The target was DNA polymerase III subunit chi from Hyphomicrobiales.

Target sequence: MVEISFFHLKTRSVEEALPKLLELSLSRGWRVVVQTATESRLRALDDHLWRYRPESFLPHGTRGDAAPQTQPVYLTVTDENPNGADVRIFVEGVEMAPLLAGDAAPRLRAALLFNGDDEEELQNARAQWKTLRDAGQTLVYQQQDESGRWVEKAREPKATS

Starting minibinder sequence: MLTKEELKIYKEILIDLKFYMKDNKEELKEEIEENGFDGDEAYEILKFFVFGEYPKIKKEYEQ

Modelled complex:
């Protein structure tokens, strides 16, 4: 069963949070697809992953690159899953439910990263949470505190002892 | 085995090569194709080697 995480960004941007999530996923041997809503956003994140630290060598590819099946991290604007992702990360309002119901569903985890200070993104995330909860999915809601650390604020189904 | 100074130089070269590849992607592919190879495939192979070499160097440097 796929675990679905909602990452409510406050003190850190997607650009600051995404590389850490990717590094952690790769350290576990997981393959990742990152889905953006627009080509412009995809290109900005691709450039960021090349540059966020001079000594970073985070292996990744994007749509149009050769041998997509070999990329540990793959960026796309569509529902494709060319590297067989264990984790699928959705950025800034991309709808998760259709992909989770189809052939592109990640093996282990889905994550939505959204800007909690953007009213449209916040309302989108709340609507997605409700839809997925009503469908009986396993959900975790995490919010950044003042120091940028993730704090679990909600979970479905509710924990039983 | 490379010395610590040689490992530092190799690291700097890999960093420079990473940014060169990113900043000159299309030019590099075109040059490769002028030499009779598939530019898209060759670019990804080169990227694979460049991105794979730094972890190896870091491991050796720290030993």
């Amino acid at each position: 069963m796929v675990e679905i995480s909602f990452f409510h960004l406050k003190t850190r941007s997607v650009e600051e949070a995404l590389p850490k999530l990717l590094e952690l996923s790769l350290s576990r041997g997981w393959r990742v697809v990152v889905q953006t809503a627009t080509e412009s956003r995809l290109r900005a994140l691709d450039d960021h992953l090349w540059r966020y630290r001079p000594e970073s060598f985070l292996p990744h590819g994007t749509r149009g690159d050769a041998a997509p099946q070999t990329q540990p991290v793959y960026l796309t604007v569509t529902d494709e899953n060319p590297n067989g992702a264990d984790v699928r990360i959705f950025v800034e309002g991309v709808e998760m439910a259709p992909l989770l119901a189809g052939d592109a569903a990640p093996r282990l985890r889905a994550a939505l990263l959204f800007n909690g200070d953007d009213e449209e993104e916040l309302q989108n995330a709340r609507a997605q949470w409700k839809t997925l909860r009503d469908a009986g999915q396993t959900l975790v809601y995490q919010q950044q505190d003042e120091s940028g650390r993730w704090v679990e604020k909600a979970r479905e189904p509710k924990a039983t002892s | 085995m490379l010395t610590k100074e040689e490992l530092k130089i190799y690291k700097e070269i890999l960093i420079d090569l990473k940014f060169y590849m990113k900043d000159n992607k299309e030019e590099l592919k075109e040059e490769i194709e002028e030499n009779g190879f598939d530019g898209d495939e060759a670019y990804e192979i080169l990227k694979f080697f460049v991105f794979g070499e730094y972890p190896k160097i870091k491991k050796e440097y720290e030993q």

All structures and binding outcomes described here were computed rather than measured.

Round 1 applied K22F/Y54R to the starting design, which served as the baseline. Binder Lys22 had formed a salt bridge with target Asp46 and rested against Asp47 and Trp50, while binder Tyr54 had hydrogen-bonded to target Glu55 and lain against Phe57. The variant was predicted to be a much weaker hit than the baseline, and it could not be placed reliably on the target. Losing a charge pair or an aromatic contact could each have been responsible.

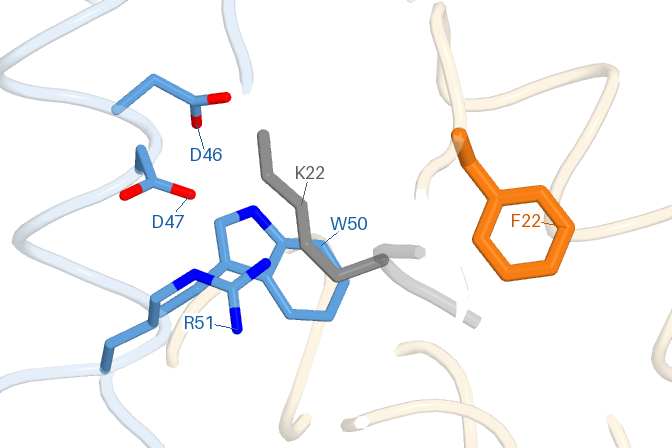
K22F is overlaid on the earlier pose near target Asp46, Asp47, Trp50 and Arg51, with the old side chain gray, the new one orange and target residues blue. In every panel, a dashed line is a polar contact in that particular model; the text counts only contacts that most of the models share.

Round 2 tested E44K in the binder's second helix. Glu44 had touched target Asp65 and Ala66 and hydrogen-bonded to Gln71, although its negative charge lay close to that of Asp65. Given this swap, the model expected diminished binding. Lys44 kept only the Ala66 contact and formed no salt bridge, while binder Phe51 gained a contact with target His60. The lost hydrogen bond may have outweighed any relief of repulsion.

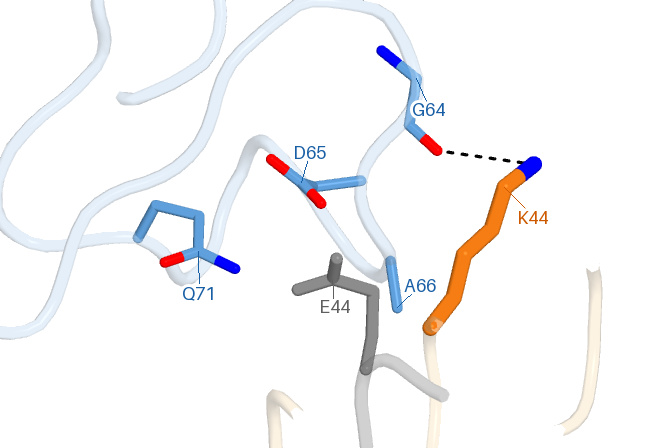
E44K is shown with target Asp65, Ala66 and Gln71.

Round 3 introduced F51K, replacing a binder ring that had nestled against target Trp50, Phe57, Leu58 and Pro59. In the model, the swap appeared to leave the binder far worse at binding the target. Lys51 still reached Trp50 and Phe57, and it hydrogen-bonded to His60 and the Leu58 backbone, but it lost the Pro59 contact. Polar bonds were probably poor compensation for a ring in so hydrophobic a patch.

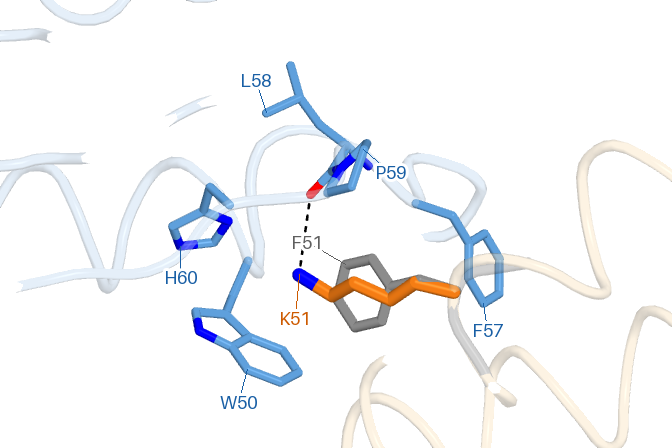
F51K is shown with target Trp50, Phe57, Leu58, Pro59 and His60.

Round 4 examined E41I, where binder Glu41 had only grazed target Ala66. The predicted result for binding was a large loss relative to the baseline. Ile41 grazed the same residue, so the contacts offered no explanation. Isoleucine branches close to the backbone and may have sat poorly at this point in the second helix.

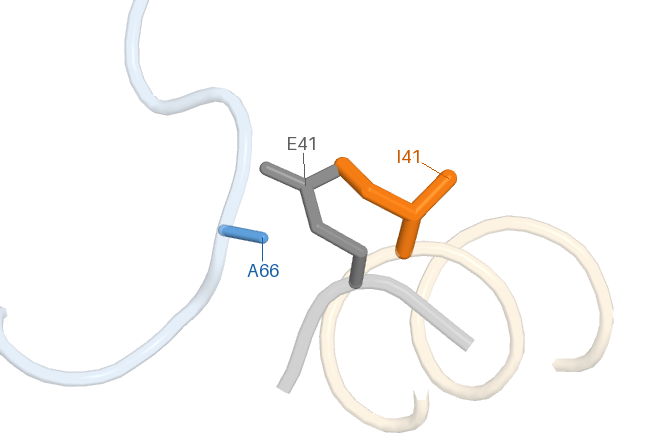
E41I is shown with target Ala66.

Round 5 tested G52A in the second helix, where binder Gly52 had made no lasting contact with the target. The variant's computed affinity was seemingly higher than the baseline's. Ala52 made no contact either. Alanine favors helices more than glycine does, so it may have steadied the segment carrying binder Phe51 and Tyr54. G52A was carried into the baseline.

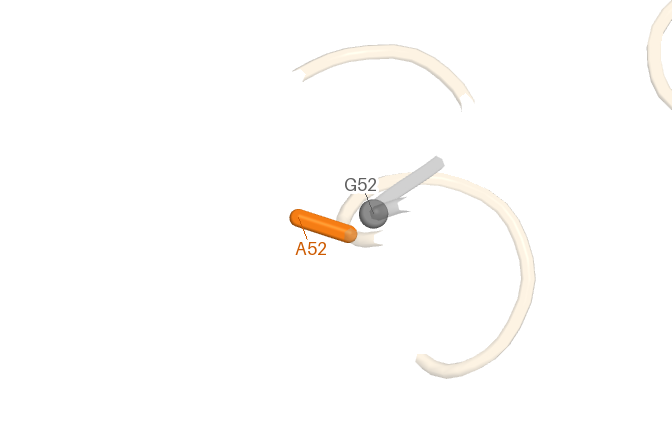
G52A is shown, with no target residue close enough to draw.

Round 6 introduced I9E/I32L in the binder's first helix, where neither isoleucine had engaged the target. Applied to this binder, the pair was predicted to be beneficial for binding. Glu9 and Leu32 also stayed clear of the target. Both suit a helix better than isoleucine, which suggested an effect on the fold, although neither could be credited individually. Both joined G52A in the baseline.

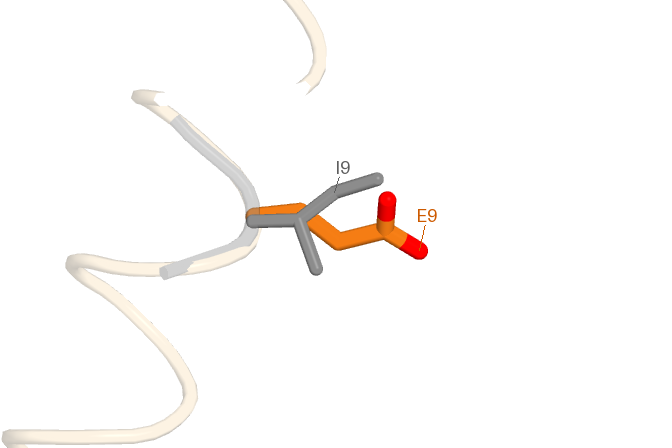
I9E is shown, with no target residue close enough to draw.

Round 7 tested E33K, at a first-helix position where binder Glu33 had no persistent target contact. The binder with this swap was predicted to be a comparable hit to the baseline. Lys33 likewise found no partner on the target, so the sign of the charge probably mattered little here. The baseline was retained.

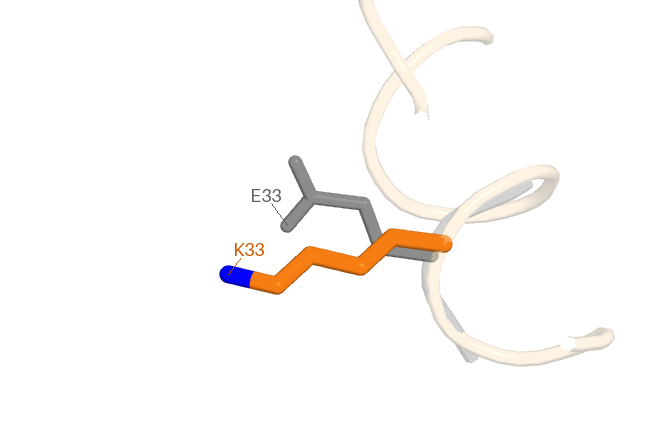
E33K is shown, with no target residue within drawing range.

Round 8 made the swap K47Y. Binder Lys47 had lain against target Trp50 and hydrogen-bonded to the backbone of His60. Given K47Y, the model expected greatly diminished binding. Tyr47 gave up both interactions and hydrogen-bonded to target Asp65 instead, while binder Ile15 lost touch with target Pro54 and binder Glu44 with Asp65. The rigid ring apparently could not follow the path of the slender lysine.

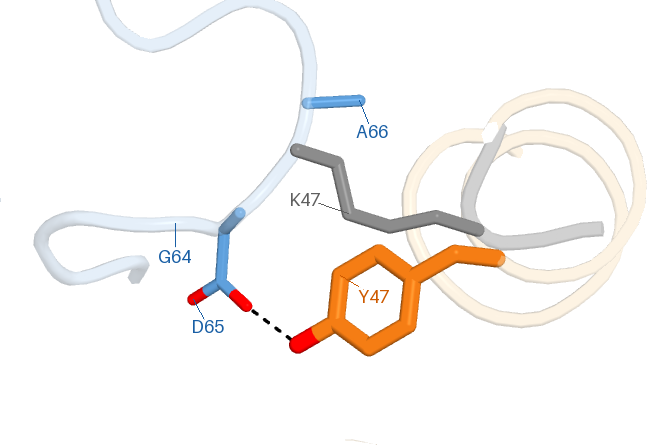
K47Y is shown near target Gly64, Asp65 and Ala66, with the old binder overlaid on the new pose.

Round 9 combined K18I/F51L. Binder Lys18 had hydrogen-bonded to the backbone of target Trp50, Arg53, Pro54 and Ser56 while lying against Trp50 and Phe57, and binder Phe51 had covered the neighboring hydrophobic patch. In the model, the pair appeared to leave the binder much worse at binding, and no dependable bound arrangement emerged. Isoleucine has no side-chain donor and leucine is smaller than phenylalanine, so either could have contributed.

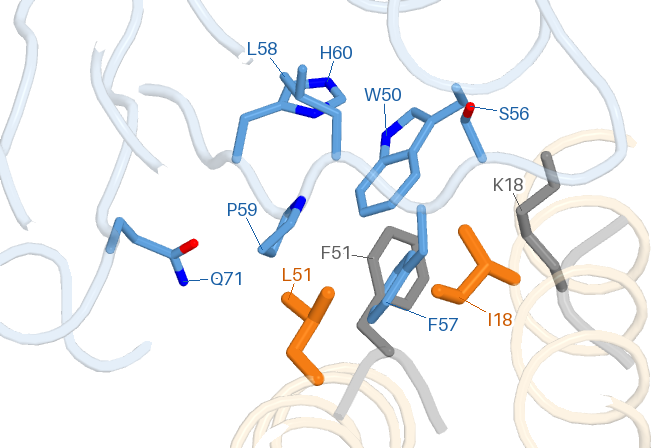
K18I/F51L is shown with target residues including Trp50, Ser56, Phe57, Leu58 and Pro59.

Round 10 examined Y54W, replacing the binder tyrosine that had hydrogen-bonded to target Glu55 and leaned on Phe57. The predicted result was parity with the baseline. Trp54 kept Phe57 but lost Glu55. Binder Leu14 and Pro55 gained contact with target Phe57, while binder Val50 lost it. The hydrogen bond seemed dispensable with another aromatic ring in place. The swap was not kept.

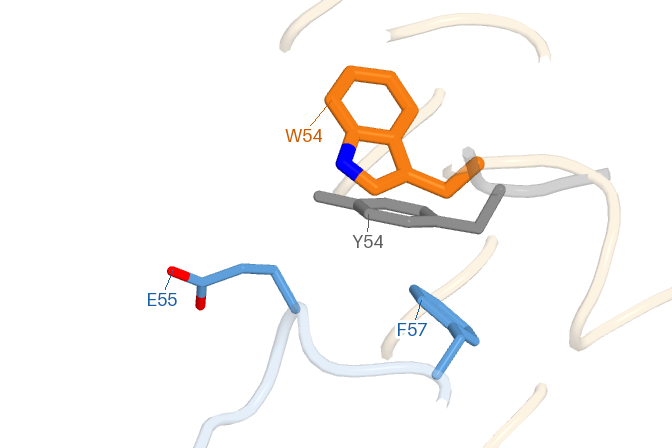
Y54W is shown with target Glu55 and Phe57.

Round 11 tested K18L alone, at the binder lysine that had bonded to the target backbone around Trp50 to Ser56. The variant's computed affinity was seemingly far lower than the baseline's, and its placement on the target was uncertain. Leucine preserved hydrocarbon bulk but lacked the ammonium group, which pointed to the backbone hydrogen bonds as an anchor.

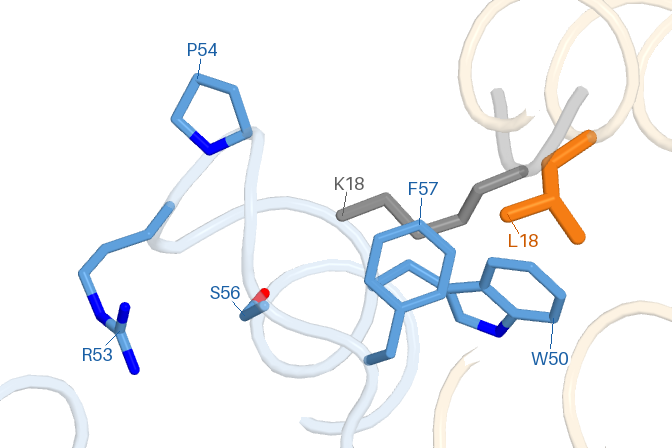
K18L is overlaid on the earlier pose near target Trp50, Arg53, Pro54, Ser56 and Phe57.

Round 12 paired D40A/E62D in the second helix. Binder Asp40 had brushed target Ala66, and binder Glu62 had stood apart from the interface. Applied to this binder, the pair was predicted to be neutral for binding. Ala40 still brushed Ala66 and Asp62 remained apart, though binder Glu44 lost its contact with target Asp65. Both positions appeared peripheral, and neither swap was retained.

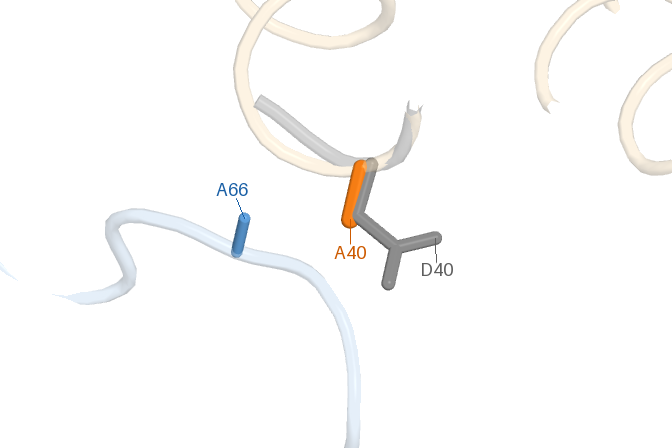
D40A is shown with target Ala66.

Round 13 tested E41L/E62D, replacing a binder glutamate that had skimmed target Ala66 and another that had no target partner. The variant was predicted to be a hit comparable to the baseline, which stayed unchanged. Leu41 lightly touched target Ala66 and Ala67, Asp62 made no contact, and binder Val50 slipped off target Phe57. The contrast with E41I suggested that isoleucine's shape had mattered more than the loss of charge, though E62D complicated the comparison.

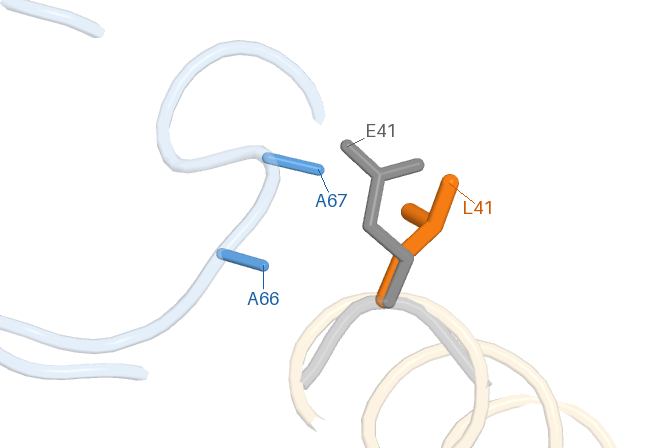
E41L is shown with target Ala66 and Ala67.

Round 14 introduced Y43Q, where binder Tyr43 had made only glancing contact with target Trp50. Given this swap, the model expected sharply diminished binding. Gln43 did not engage the target. So small a contact hardly accounted for the loss, and the ring may also have supported the binder's own fold.

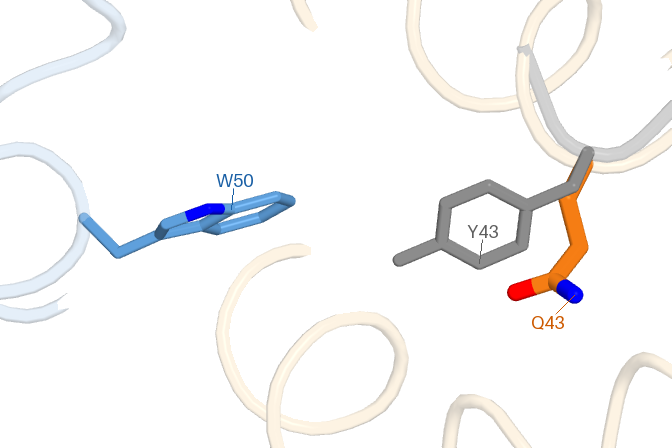
Y43Q is shown with target Trp50.

Round 15 tested K18H, at the binder lysine that had reached past target Trp50 and Phe57 to bond with the backbone. In the model, the swap appeared to leave the binder far worse at binding, and the complex could not be modelled with confidence. Histidine can donate hydrogen bonds, but it is shorter, stiffer and mostly uncharged. Polarity alone apparently could not replace lysine's reach and charge.

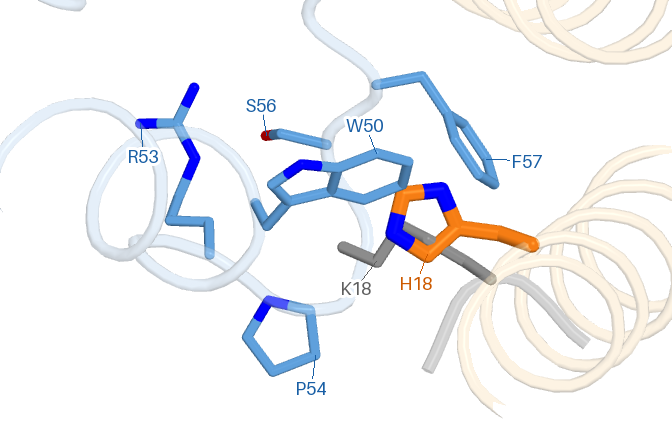
K18H is shown with target Trp50, Arg53, Pro54, Ser56 and Phe57.

Round 16 examined L14Y in the first helix, where binder Leu14 had only lightly touched target Phe57 in the baseline. The predicted result was a large loss in binding. Tyr14 pressed against target Glu55 and Ser56 and hydrogen-bonded to the Phe57 backbone, and binder Lys11, Lys18 and Lys47 also gained contacts. However, binder Ile15 and Val50 lost target Phe57, and binder Phe51 lost target Trp50. The larger ring probably disturbed the central hydrophobic fit.

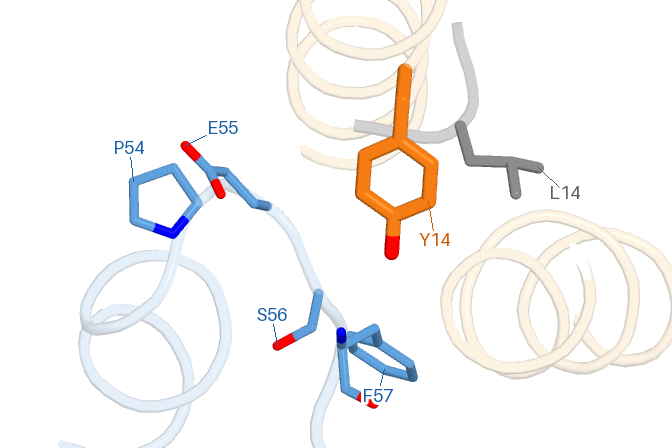
L14Y is shown with target Pro54, Glu55, Ser56 and Phe57.

Round 17 tested F51Y, adding a hydroxyl to the binder ring seated against target Trp50, Phe57, Leu58 and Pro59. The variant's computed affinity was seemingly much lower than the baseline's. Tyr51 touched the same residues, so the contacts did not explain the drop. Together with F51K, the result suggested that this patch tolerated polar groups poorly.

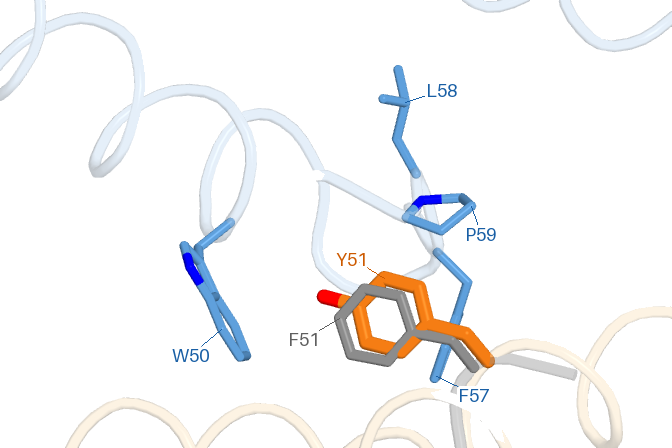
F51Y is shown with target Trp50, Phe57, Leu58 and Pro59.

Round 18 combined F37Y/E62D. Neither Phe37, in the loop between the binder's helices, nor Glu62 had maintained contact with the target. Applied together, the swaps were predicted to be neutral for binding. Both new residues stayed off the interface, although binder Val50 lost its contact with target Phe57. Such conservative changes away from the site probably had little to disturb. The baseline was kept.

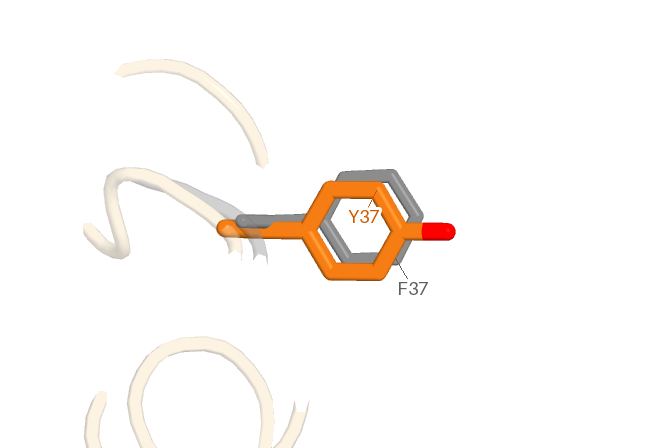
F37Y is shown, with no target residue near enough to draw.

Round 19 tested E44R/F51L. Binder Glu44 had hydrogen-bonded to target Gln71 beside Asp65 and Ala66, and binder Phe51 had rested on the patch around target Trp50 and Phe57. The variant was predicted to be a much weaker hit than the baseline, with no trustworthy placement on the target. Earlier single swaps at both positions had been unfavorable, so both may have contributed. F51L was never tested alone.

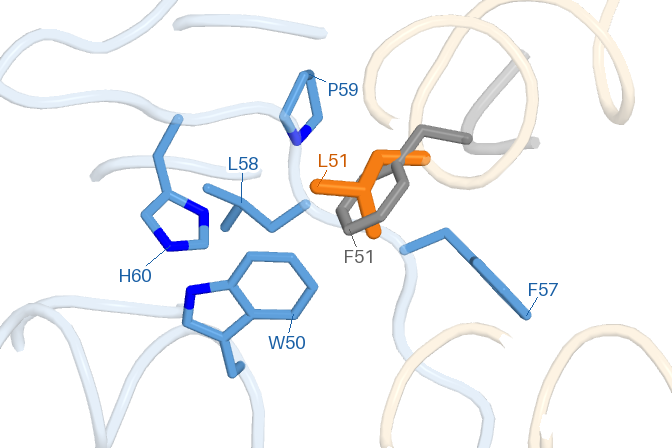
F51L is shown with target Trp50, Phe57, Leu58, Pro59 and His60.

The best design overall was the round 6 baseline, I9E/I32L/G52A, which had a confidently modelled interface and was predicted to bind better than the starting design.

Final sequence: MLTKEELKEYKEILIDLKFYMKDNKEELKEELEENGFDGDEAYEILKFFVFAEYPKIKKEYEQ

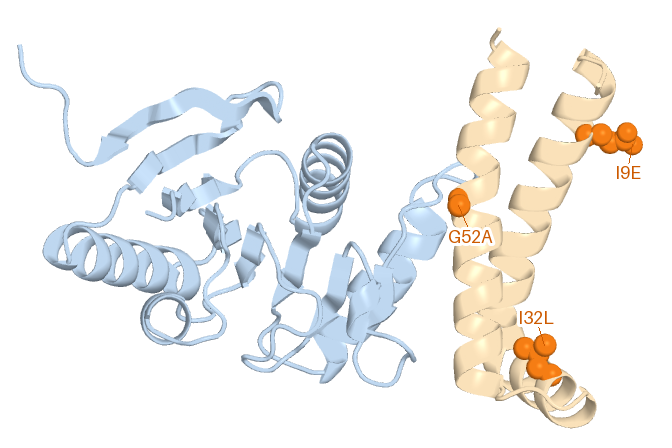
The final complex is shown with the target pale blue, the binder pale orange and the side chains that differ from the start as orange spheres.

The predictions favored a binder that gripped target Trp50 and the following loop through Phe57 and His60. They called for lysine at binder position 18 to bond with the target backbone, phenylalanine at 51 for the hydrophobic patch, and lysine at 47 to run past target Trp50 to the His60 backbone. Binder position 54 accepted tyrosine or tryptophan against target Phe57. Among the binder's other residues, Glu44 was preferred to lysine near target Gln71, and Leu14 and Tyr43 were best retained despite their light contacts.

Binder Ile15, Phe19 and Val50 supplied further nonpolar contacts. Salt bridges joined binder Lys22 to target Asp46 and Asp47, binder Asp23 to target Arg51, and binder Lys25 to target Asp65, although none of these residues was varied alone.

The predictions disfavored replacing binder Lys18, adding polarity at binder position 51, and placing tyrosine at 14 or 47 or isoleucine at 41. The only predicted gains came from helix-favoring residues that did not touch the target.